Student: The surface this antibody Fv covers is a patch of helices and connecting loops on a helix-turn-helix protein from Amycolatopsis thermoflava.

Target: MTESRRSASPATCAELARRIRNGRKDLGLTAEQLAHRADVTVRYVQAMEAQDIKNPGLQNLLQLAAALQLNSGDFLRDLPPAELG

Starting binder: VH: QVHLVQSGSELKKPGASVKVSCKASGYTSSVYVYKWVRQAPGQGLEWMGWILKDSGEQAYAQGFTGRFVFSLDTSVDTAFLEISSLKTEDTGIYYCATLVDDDSPDPSLWDKMKEVWGRGTLVTVSS VL: QSVLTQPPSASGTPGQSVNISCSGSSSDFARRDIYWYQQLPGTAPKLLIYRNNNRASGVPDRFSGSKSDTSASLAISGLRSEDEADYYCATRDKRLGIYLFGGGTKLTVL

Computed backbone of the complex, before any changes:
Amino acid sequence: MTESRRSASPATCAELARRIRNGRKDLGLTAEQLAHRADVTVRYVQAMEAQDIKNPGLQNLLQLAAALQLNSGDFLRDLPPAELG
Amino acid sequence: QVHLVQSGSELKKPGASVKVSCKASGYTSSVYVYKWVRQAPGQGLEWMGWILKDSGEQAYAQGFTGRFVFSLDTSVDTAFLEISSLKTEDTGIYYCATLVDDDSPDPSLWDKMKEVWGRGTLVTVSS
Amino acid sequence: QSVLTQPPSASGTPGQSVNISCSGSSSDFARRDIYWYQQLPGTAPKLLIYRNNNRASGVPDRFSGSKSDTSASLAISGLRSEDEADYYCATRDKRLGIYLFGGGTKLTVL
């Protein structure tokens, strides 16, 4: 049975992927190095950058922001609003 | 799955060196870090540090920055711990560990942590 | 001074619940994430709880973690004889990615 699952919009997934990739590259980190610093798996970092994580958890986003040396509010600022529909 | 197979027990005299191996097998593409832990007889666990597979970046806990050296041979999916100038206080079990994904095909579960540990290598240092 | 302090022993009876505490002397304990490991006699450690309250894959839900600003706790409900083991809390230095273990707690199931 397929029920409507809450997912971040494609625009939000794309923007998060862009912020993660650009932040990682600005620090000169591989995905492996970012994953280790964020205490997540390499598969998770790669999946976020590939937009394969449709509803990322808040804790994982906070860990990624910290590993990227970003303020968590700045990391999440101006993401597309949720689509209610 | 990933398995970590460690080398066999070692009996050494003070002043010698030992090299413990930790070979990854199975789905080794999911291995990105080797972590090392020491446990002296009847004592608790001590993190020694880690080495990243692809970059070779490594870090050592305080107290392990001298005689303890991590290395890799990625052609055979193996990490090594070398201990030089062995002391009787180095007697203990040396474990390696890594992180792996949940086996689920569901991407929402890919952030779940699972650690895989080797069975440990007993190193005994005595006169 | 040790970063993480655990009682050296704990005990319980089958079917009951037990809590194992972990506290730190560091002023930043409130911001630290706590991990819990089980070590059965003669075996390698096994990760039970990561980042305070998340169960590792394959860990039964009778194991749970909690954390306050000053302490962390591992709760084991429905205690079984096979739960007799050493239990370690650990924390991760976010800057270096290096873990620190508590001294361990030997749980006896009577």

Tutor: All structures and binding effects here come from modelling, with no experimental test. Numbering is sequential along each chain. H: and L: mark the binder's heavy and light chains, and unprefixed residues are the target's. Each trial starts from the best design so far, the parent.

Student: What comes of H:Asp54 to Ser, H:Asp101 to Asn, H:Asp111 to Arg and L:Tyr35 to Leu?

Tutor: Together they are predicted to be very harmful. In the parent, H:Asp101 forms a salt bridge with Arg43, H:Asp111 hydrogen-bonds to Asn60, and L:Tyr35 to Asp39. Disturbing these may outweigh any relief from moving H:Asp54's negative charge away from Glu32, but the variant cannot be placed reliably, so its contacts are unknown.

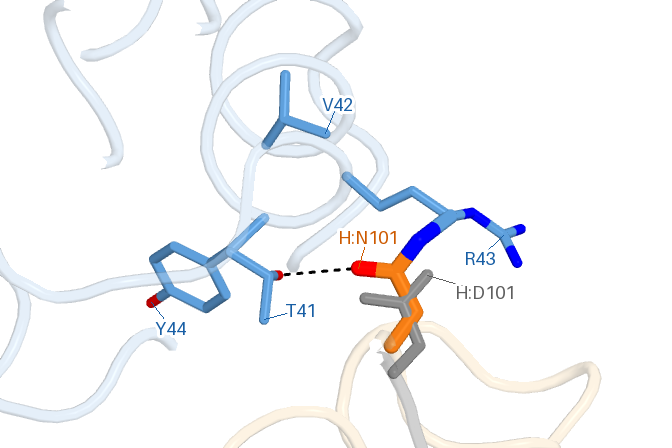
H:Asp101 to Asn near Thr41 and Arg43, with the old side chain gray, the new one orange and target residues blue. Throughout, dashed lines are the polar contacts of just the one model drawn; the discussion ignores those that don't recur across predictions.

Student: How about H:Asp102 to Glu, H:Pro107 to Leu, H:Asp111 to Thr and L:Arg92 to Gly?

Tutor: This set is expected to hurt badly, and again the binding position is uncertain. The parent's H:Asp102 and H:Pro107 only graze the target, whereas H:Asp111 rests on Tyr44 and Asn60. L:Arg92 pairs with Asp39 and hydrogen-bonds to the backbone of His36 and Arg37. Glycine cannot replace that side chain, which makes it a plausible culprit.

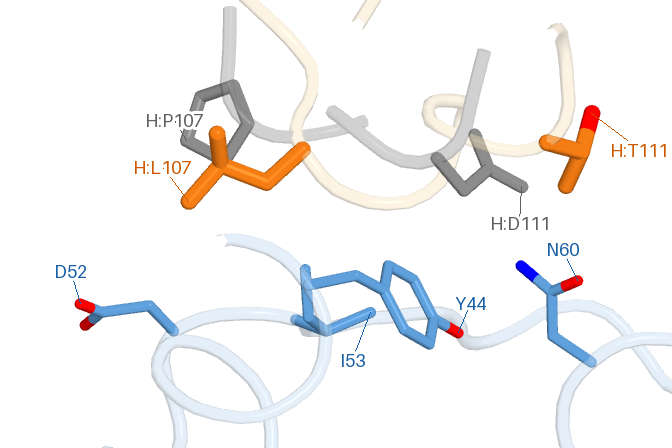
H:Pro107 to Leu and H:Asp111 to Thr, with Tyr44, Asp52, Ile53 and Asn60.

Student: And H:Ser104 to Thr with L:Tyr35 to Gly?

Tutor: The pair is predicted to be very harmful, leaving no dependable model of the complex. H:Ser104 only brushes Arg43, so I suspect the glycine, which removes both an aromatic ring and the hydroxyl that reaches Asp39.

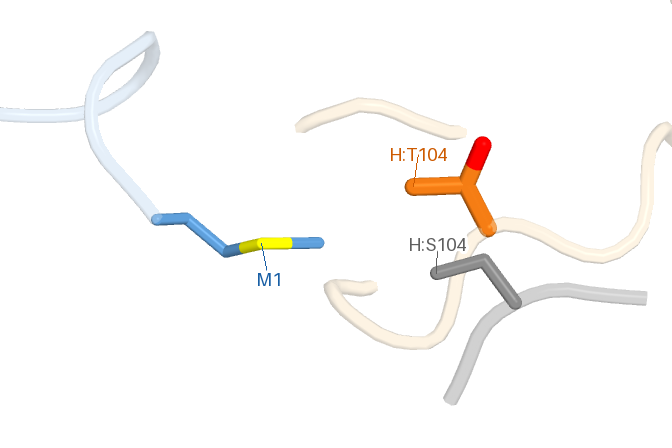
H:Ser104 to Thr, shown with the target's Met1.

Student: What do H:Val33 to Leu and H:Trp50 to Ser do?

Tutor: They are expected to hurt greatly. Both parent residues face His36: the valine lightly, the tryptophan through packing and a hydrogen bond. Serine is probably too small to cover the histidine, though there is no trustworthy new arrangement to confirm it.

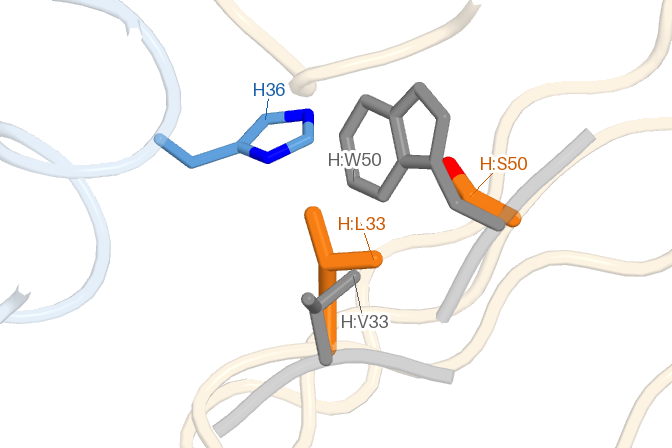
H:Trp50 to Ser and H:Val33 to Leu beside His36, with the variant laid onto the parent's pose.

Student: What about L:Gly97 to Leu alone?

Tutor: That is predicted to be helpful, and it joins the parent. Glycine in this CDR-L3 position scarcely reaches His36, while leucine lies against both His36 and Arg37. Even polar residues offer ring faces and carbon chains for packing. The added coverage seems to outweigh losing H:Trp50's hydrogen bond to His36 and L:Arg92's salt bridge with Asp39.

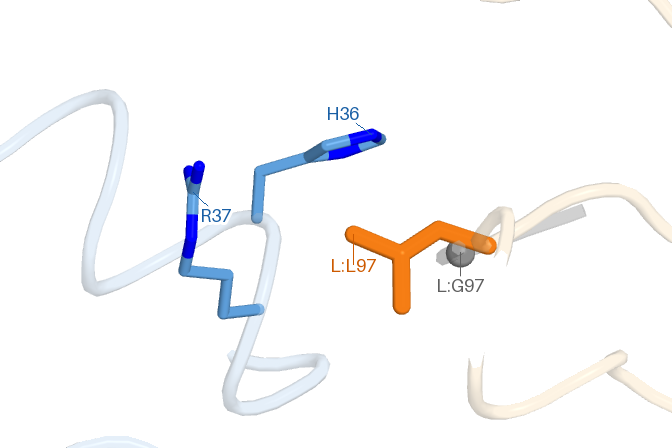
L:Gly97 to Leu beside His36 and Arg37.

Student: How does the trial with H:Tyr32 to Gln, H:Asp111 to Glu, L:Tyr35 to His and L:Arg92 to Gln fare?

Tutor: It is expected to hurt severely, with no convincing placement on the target. The parent sets H:Tyr32 against Glu32 and Val42, H:Asp111 against Tyr44, and L:Tyr35 and L:Arg92 against Asp39. The replacements can all form hydrogen bonds, so shape and reach may matter as much as polarity.

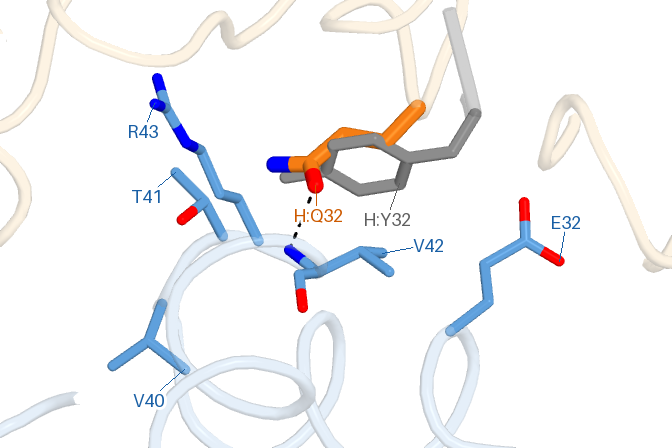
H:Tyr32 to Gln among Glu32, Val40, Thr41 and Val42.

Student: Suppose we take H:Asp111 to Ser, L:Arg92 to Met, L:Leu97 to Ala and L:Tyr99 to Phe?

Tutor: That combination is predicted to be very harmful. Serine keeps the aspartate's contacts with Tyr44 and Asn60, which points suspicion toward the light chain. There, methionine still touches Asp39 but drops the bonds to the His36 and Arg37 backbone, alanine gives up leucine's packing, and phenylalanine lacks the hydroxyl that binds Asp39.

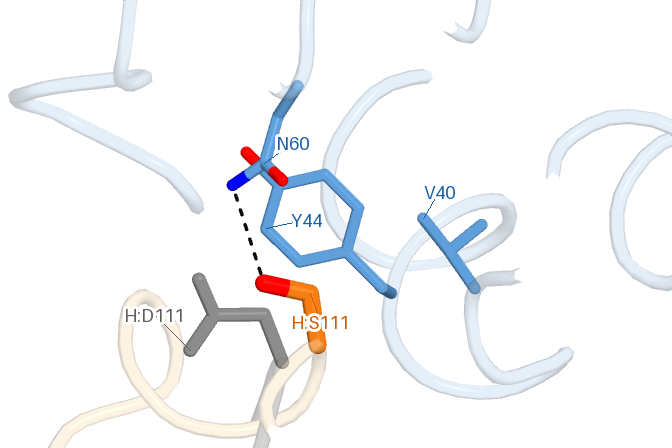
H:Asp111 to Ser with Val40, Tyr44 and Asn60.

Student: And H:Leu52 to Ser with H:Asp111 to Tyr?

Tutor: These are expected to hurt, though less drastically. H:Leu52 spreads over Glu32, Gln33 and His36. Serine offers a hydrogen bond to Glu32 instead, and the neighbouring backbone, H:Lys53 through H:Ser55, loses its bonds to that glutamate. Tyrosine lies against Tyr44 and Asn60 but forfeits the hydrogen bond to Asn60. Either change could be responsible.

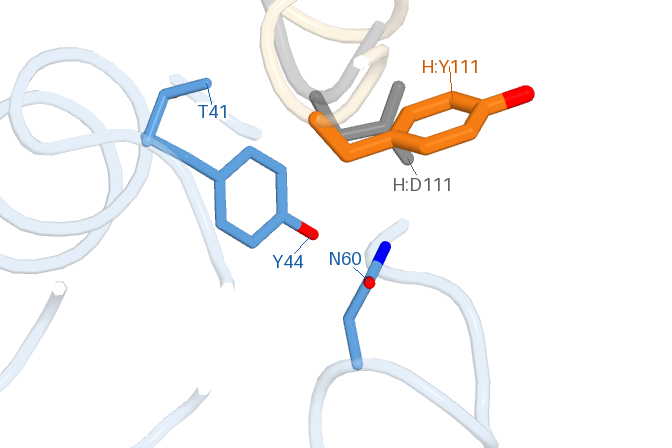
H:Asp111 to Tyr near Thr41, Tyr44 and Asn60.

Student: What happens with H:Ser108 to Glu and H:Met113 to Tyr?

Tutor: The pair is expected to help, so both carry forward. Serine has no lasting contact, whereas the longer glutamate reaches a target loop, touching Ile53 and hydrogen-bonding to the backbone of Lys54 and Asn55. Methionine rests on Asp39 and Val40; tyrosine stays on Asp39 and adds a hydrogen bond to it, while L:Tyr99 loses its own. The credit cannot be divided between them.

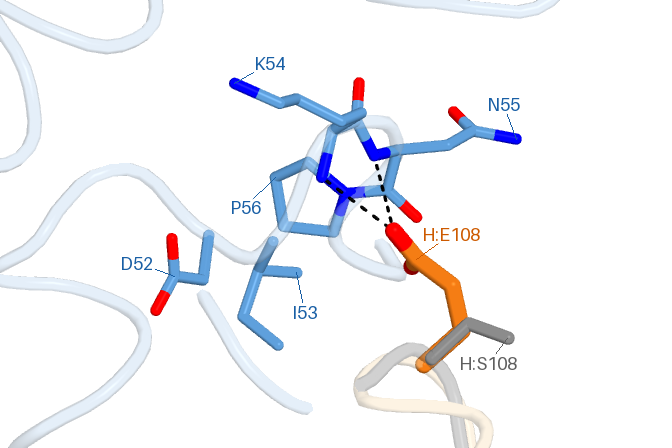
H:Ser108 to Glu beside Ile53, Lys54 and Asn55.

Student: What about L:Tyr35 to Phe and L:Arg51 to His?

Tutor: They are predicted to be harmful. Without the hydroxyl, phenylalanine hardly meets Asp39. Histidine still hydrogen-bonds to Asp39 and Gln63, but lacks arginine's salt bridge with Asp39. Both changes weaken the polar surroundings of that carboxylate, a likely explanation.

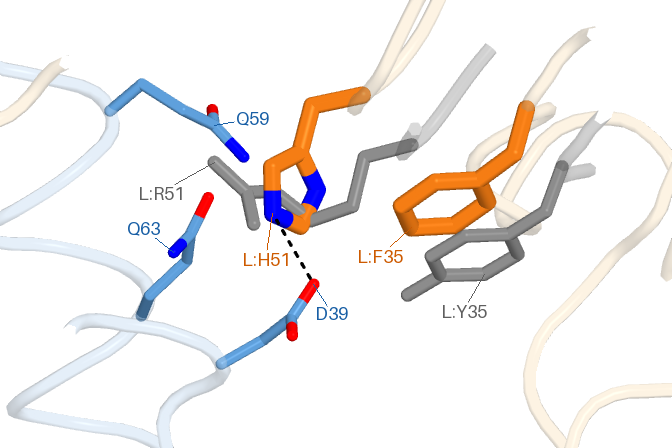
L:Arg51 to His and L:Tyr35 to Phe, with Asp39, Gln59 and Gln63.

Student: And H:Glu108 to Met by itself?

Tutor: It is predicted to be harmless but no improvement, so the parent keeps glutamate. Methionine exchanges the backbone hydrogen bonds for packing along Ile53, Lys54 and Asn55. Apparently this position does not need a negative charge, and a long side chain can meet the loop in either way.

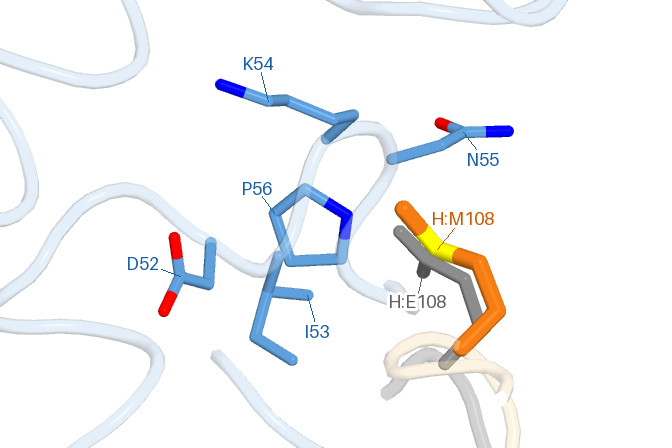
H:Glu108 to Met alongside Ile53, Lys54 and Asn55.

Student: How do H:Val33 to Ala and H:Glu57 to Met turn out?

Tutor: They are expected to hurt a great deal, and the complex no longer models with confidence. H:Val33 only skims His36, but H:Glu57 hydrogen-bonds to Gln33 and forms a salt bridge with Arg37. Unlike H:Glu108, this glutamate has a charged partner, which may make methionine a poor substitute.

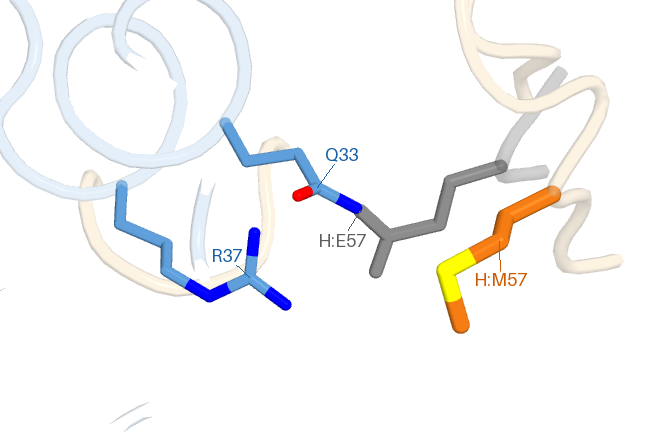
H:Glu57 to Met near Gln33 and Arg37, with the variant laid onto the parent's pose.

Student: What of H:Asp101 to Glu, H:Asp102 to Glu, H:Ser104 to Ala and H:Trp110 to Gln?

Tutor: This trial is predicted to be harmful. H:Glu101 stays against Thr41 but loses the salt bridge with Arg43, despite keeping its charge. Glutamine hydrogen-bonds to Thr41 without reproducing tryptophan's packing on Arg43 and Ala47. The other changed residues remain at the fringe of Arg43.

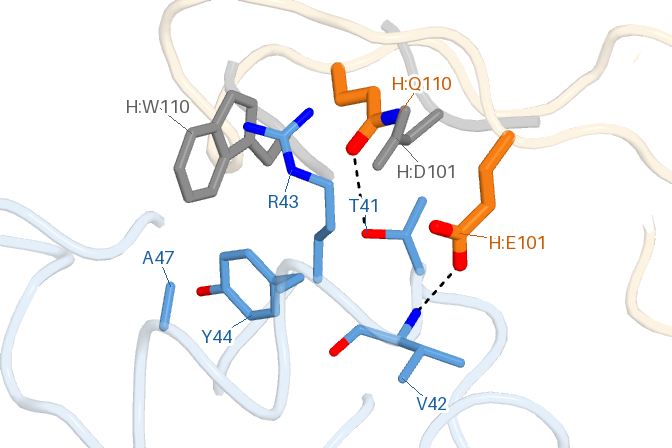
H:Trp110 to Gln and H:Asp101 to Glu, with Thr41, Arg43 and Ala47.

Student: What if the only change is H:Trp110 to Asp?

Tutor: That is expected to hurt. The packing on Arg43 and Ala47 disappears, along with the backbone hydrogen bond to Thr41, and aspartate merely brushes Gly57 and Asn60. H:Glu108 also loses its bonds to Lys54 and Asn55. The large ring may therefore both cover the helix and position the surrounding CDR-H3.

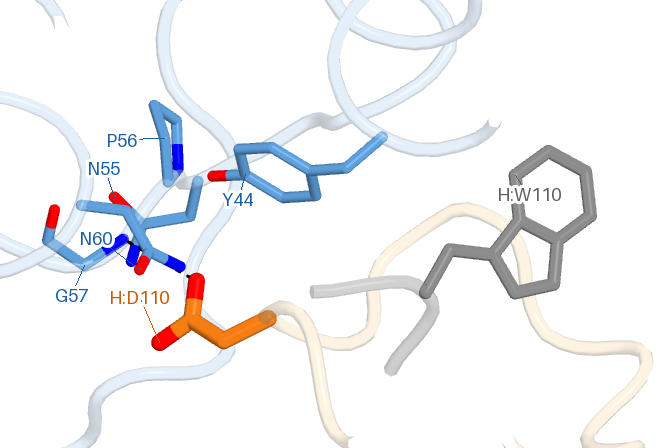
H:Trp110 to Asp near Tyr44, Gly57 and Asn60, with the parent laid onto the variant's pose.

Student: And H:Trp110 to Tyr with H:Tyr113 to Pro?

Tutor: Together these are predicted to be harmful. The new tyrosine preserves tryptophan's contacts, adding Tyr44 and a hydrogen bond to Arg43. Proline, however, abandons Asp39 and may constrain the loop, while H:Asp101 loses its salt bridge. Proline looks the likelier cause, but neither change is isolated.

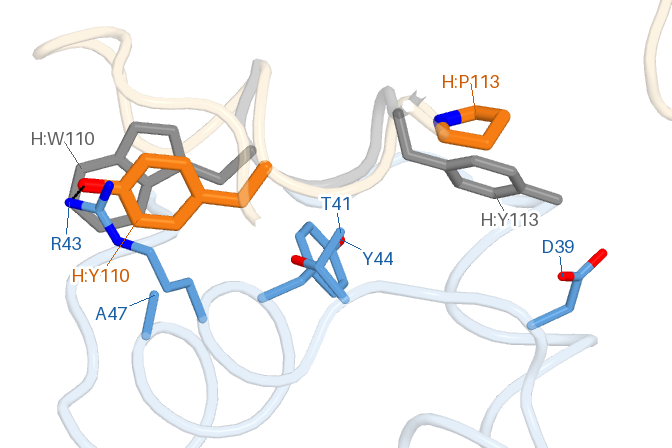
H:Trp110 to Tyr and H:Tyr113 to Pro, with Asp39, Arg43, Tyr44 and Ala47.

Student: What follows from H:Leu99 to Lys, H:Lys112 to Leu, H:Tyr113 to Phe and L:Arg95 to Ile?

Tutor: The set is predicted to be helpful and becomes the parent. H:Leu99 and H:Lys112 hardly reach Thr41. Now H:Lys99 lies against it and forms a salt bridge with Asp39, while H:Leu112 finds suitably hydrophobic neighbours in Val40 and Tyr44. Phenylalanine keeps the packing on Asp39 without the hydrogen bond, and L:Tyr99 regains its own. L:Ile95, like the arginine, makes no consistent contact. H:Asp101 loses its salt bridge here too, so that pairing seems dispensable in this setting. No single change can claim the gain.

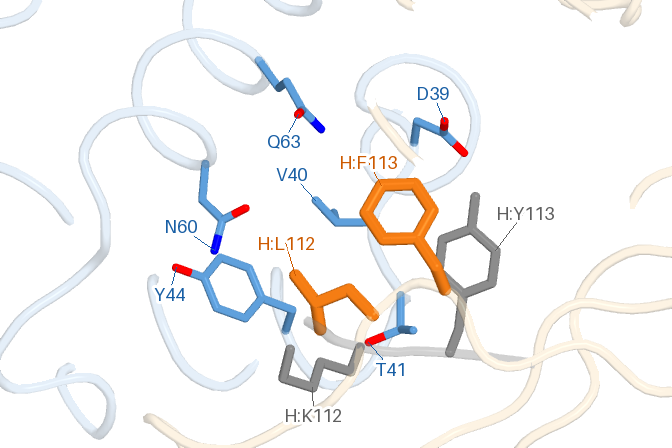
H:Lys112 to Leu and H:Tyr113 to Phe, with Asp39, Val40 and Tyr44.

Student: Which design is best overall?

Tutor: This newest parent, which is predicted to bind far better than the start. It carries H:Lys99, H:Glu108, H:Leu112, H:Phe113, L:Ile95 and L:Leu97.

Its sequence: VH: QVHLVQSGSELKKPGASVKVSCKASGYTSSVYVYKWVRQAPGQGLEWMGWILKDSGEQAYAQGFTGRFVFSLDTSVDTAFLEISSLKTEDTGIYYCATKVDDDSPDPELWDLFKEVWGRGTLVTVSS VL: QSVLTQPPSASGTPGQSVNISCSGSSSDFARRDIYWYQQLPGTAPKLLIYRNNNRASGVPDRFSGSKSDTSASLAISGLRSEDEADYYCATRDKILLIYLFGGGTKLTVL

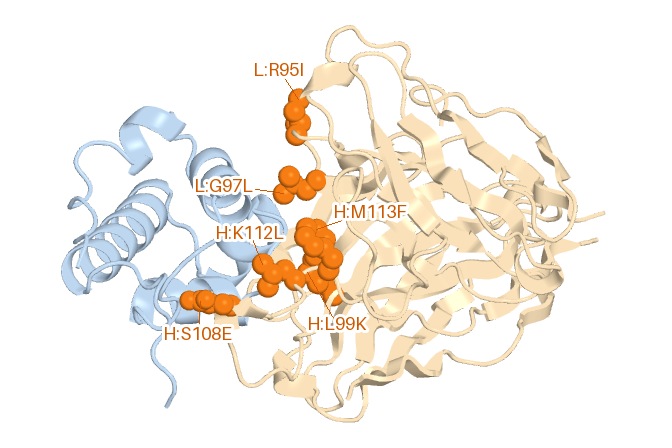
The whole final complex, with the target pale blue, the binder pale orange and side chains that differ from the start as orange spheres.

Student: So what does this target want from a binder?

Tutor: The predictions favor surrounding Asp39 with positive charge and hydrogen-bond donors: H:Lys99, L:Tyr35 and L:Tyr99, with L:Arg92 also holding the adjacent backbone. Along the helix from Glu32 to Arg37, they favor bulky packing from H:Tyr32, H:Trp50, H:Leu52 and L:Leu97, plus an acid, H:Glu57, facing Arg37. L:Arg51 supplies a long polar reach to Gln63.

In CDR-H3, they favor a large aromatic such as H:Trp110 over Arg43 and Ala47, hydrophobic packing from H:Leu112 and H:Phe113, and a long side chain, H:Glu108 or H:Met108, toward Asn55.

They argue against replacing H:Trp110 with a small acid and, less certainly because those changes come in groups, against stripping the light chain's donors near Asp39, shrinking the residues over His36, neutralizing H:Glu57 or putting proline in place of H:Phe113.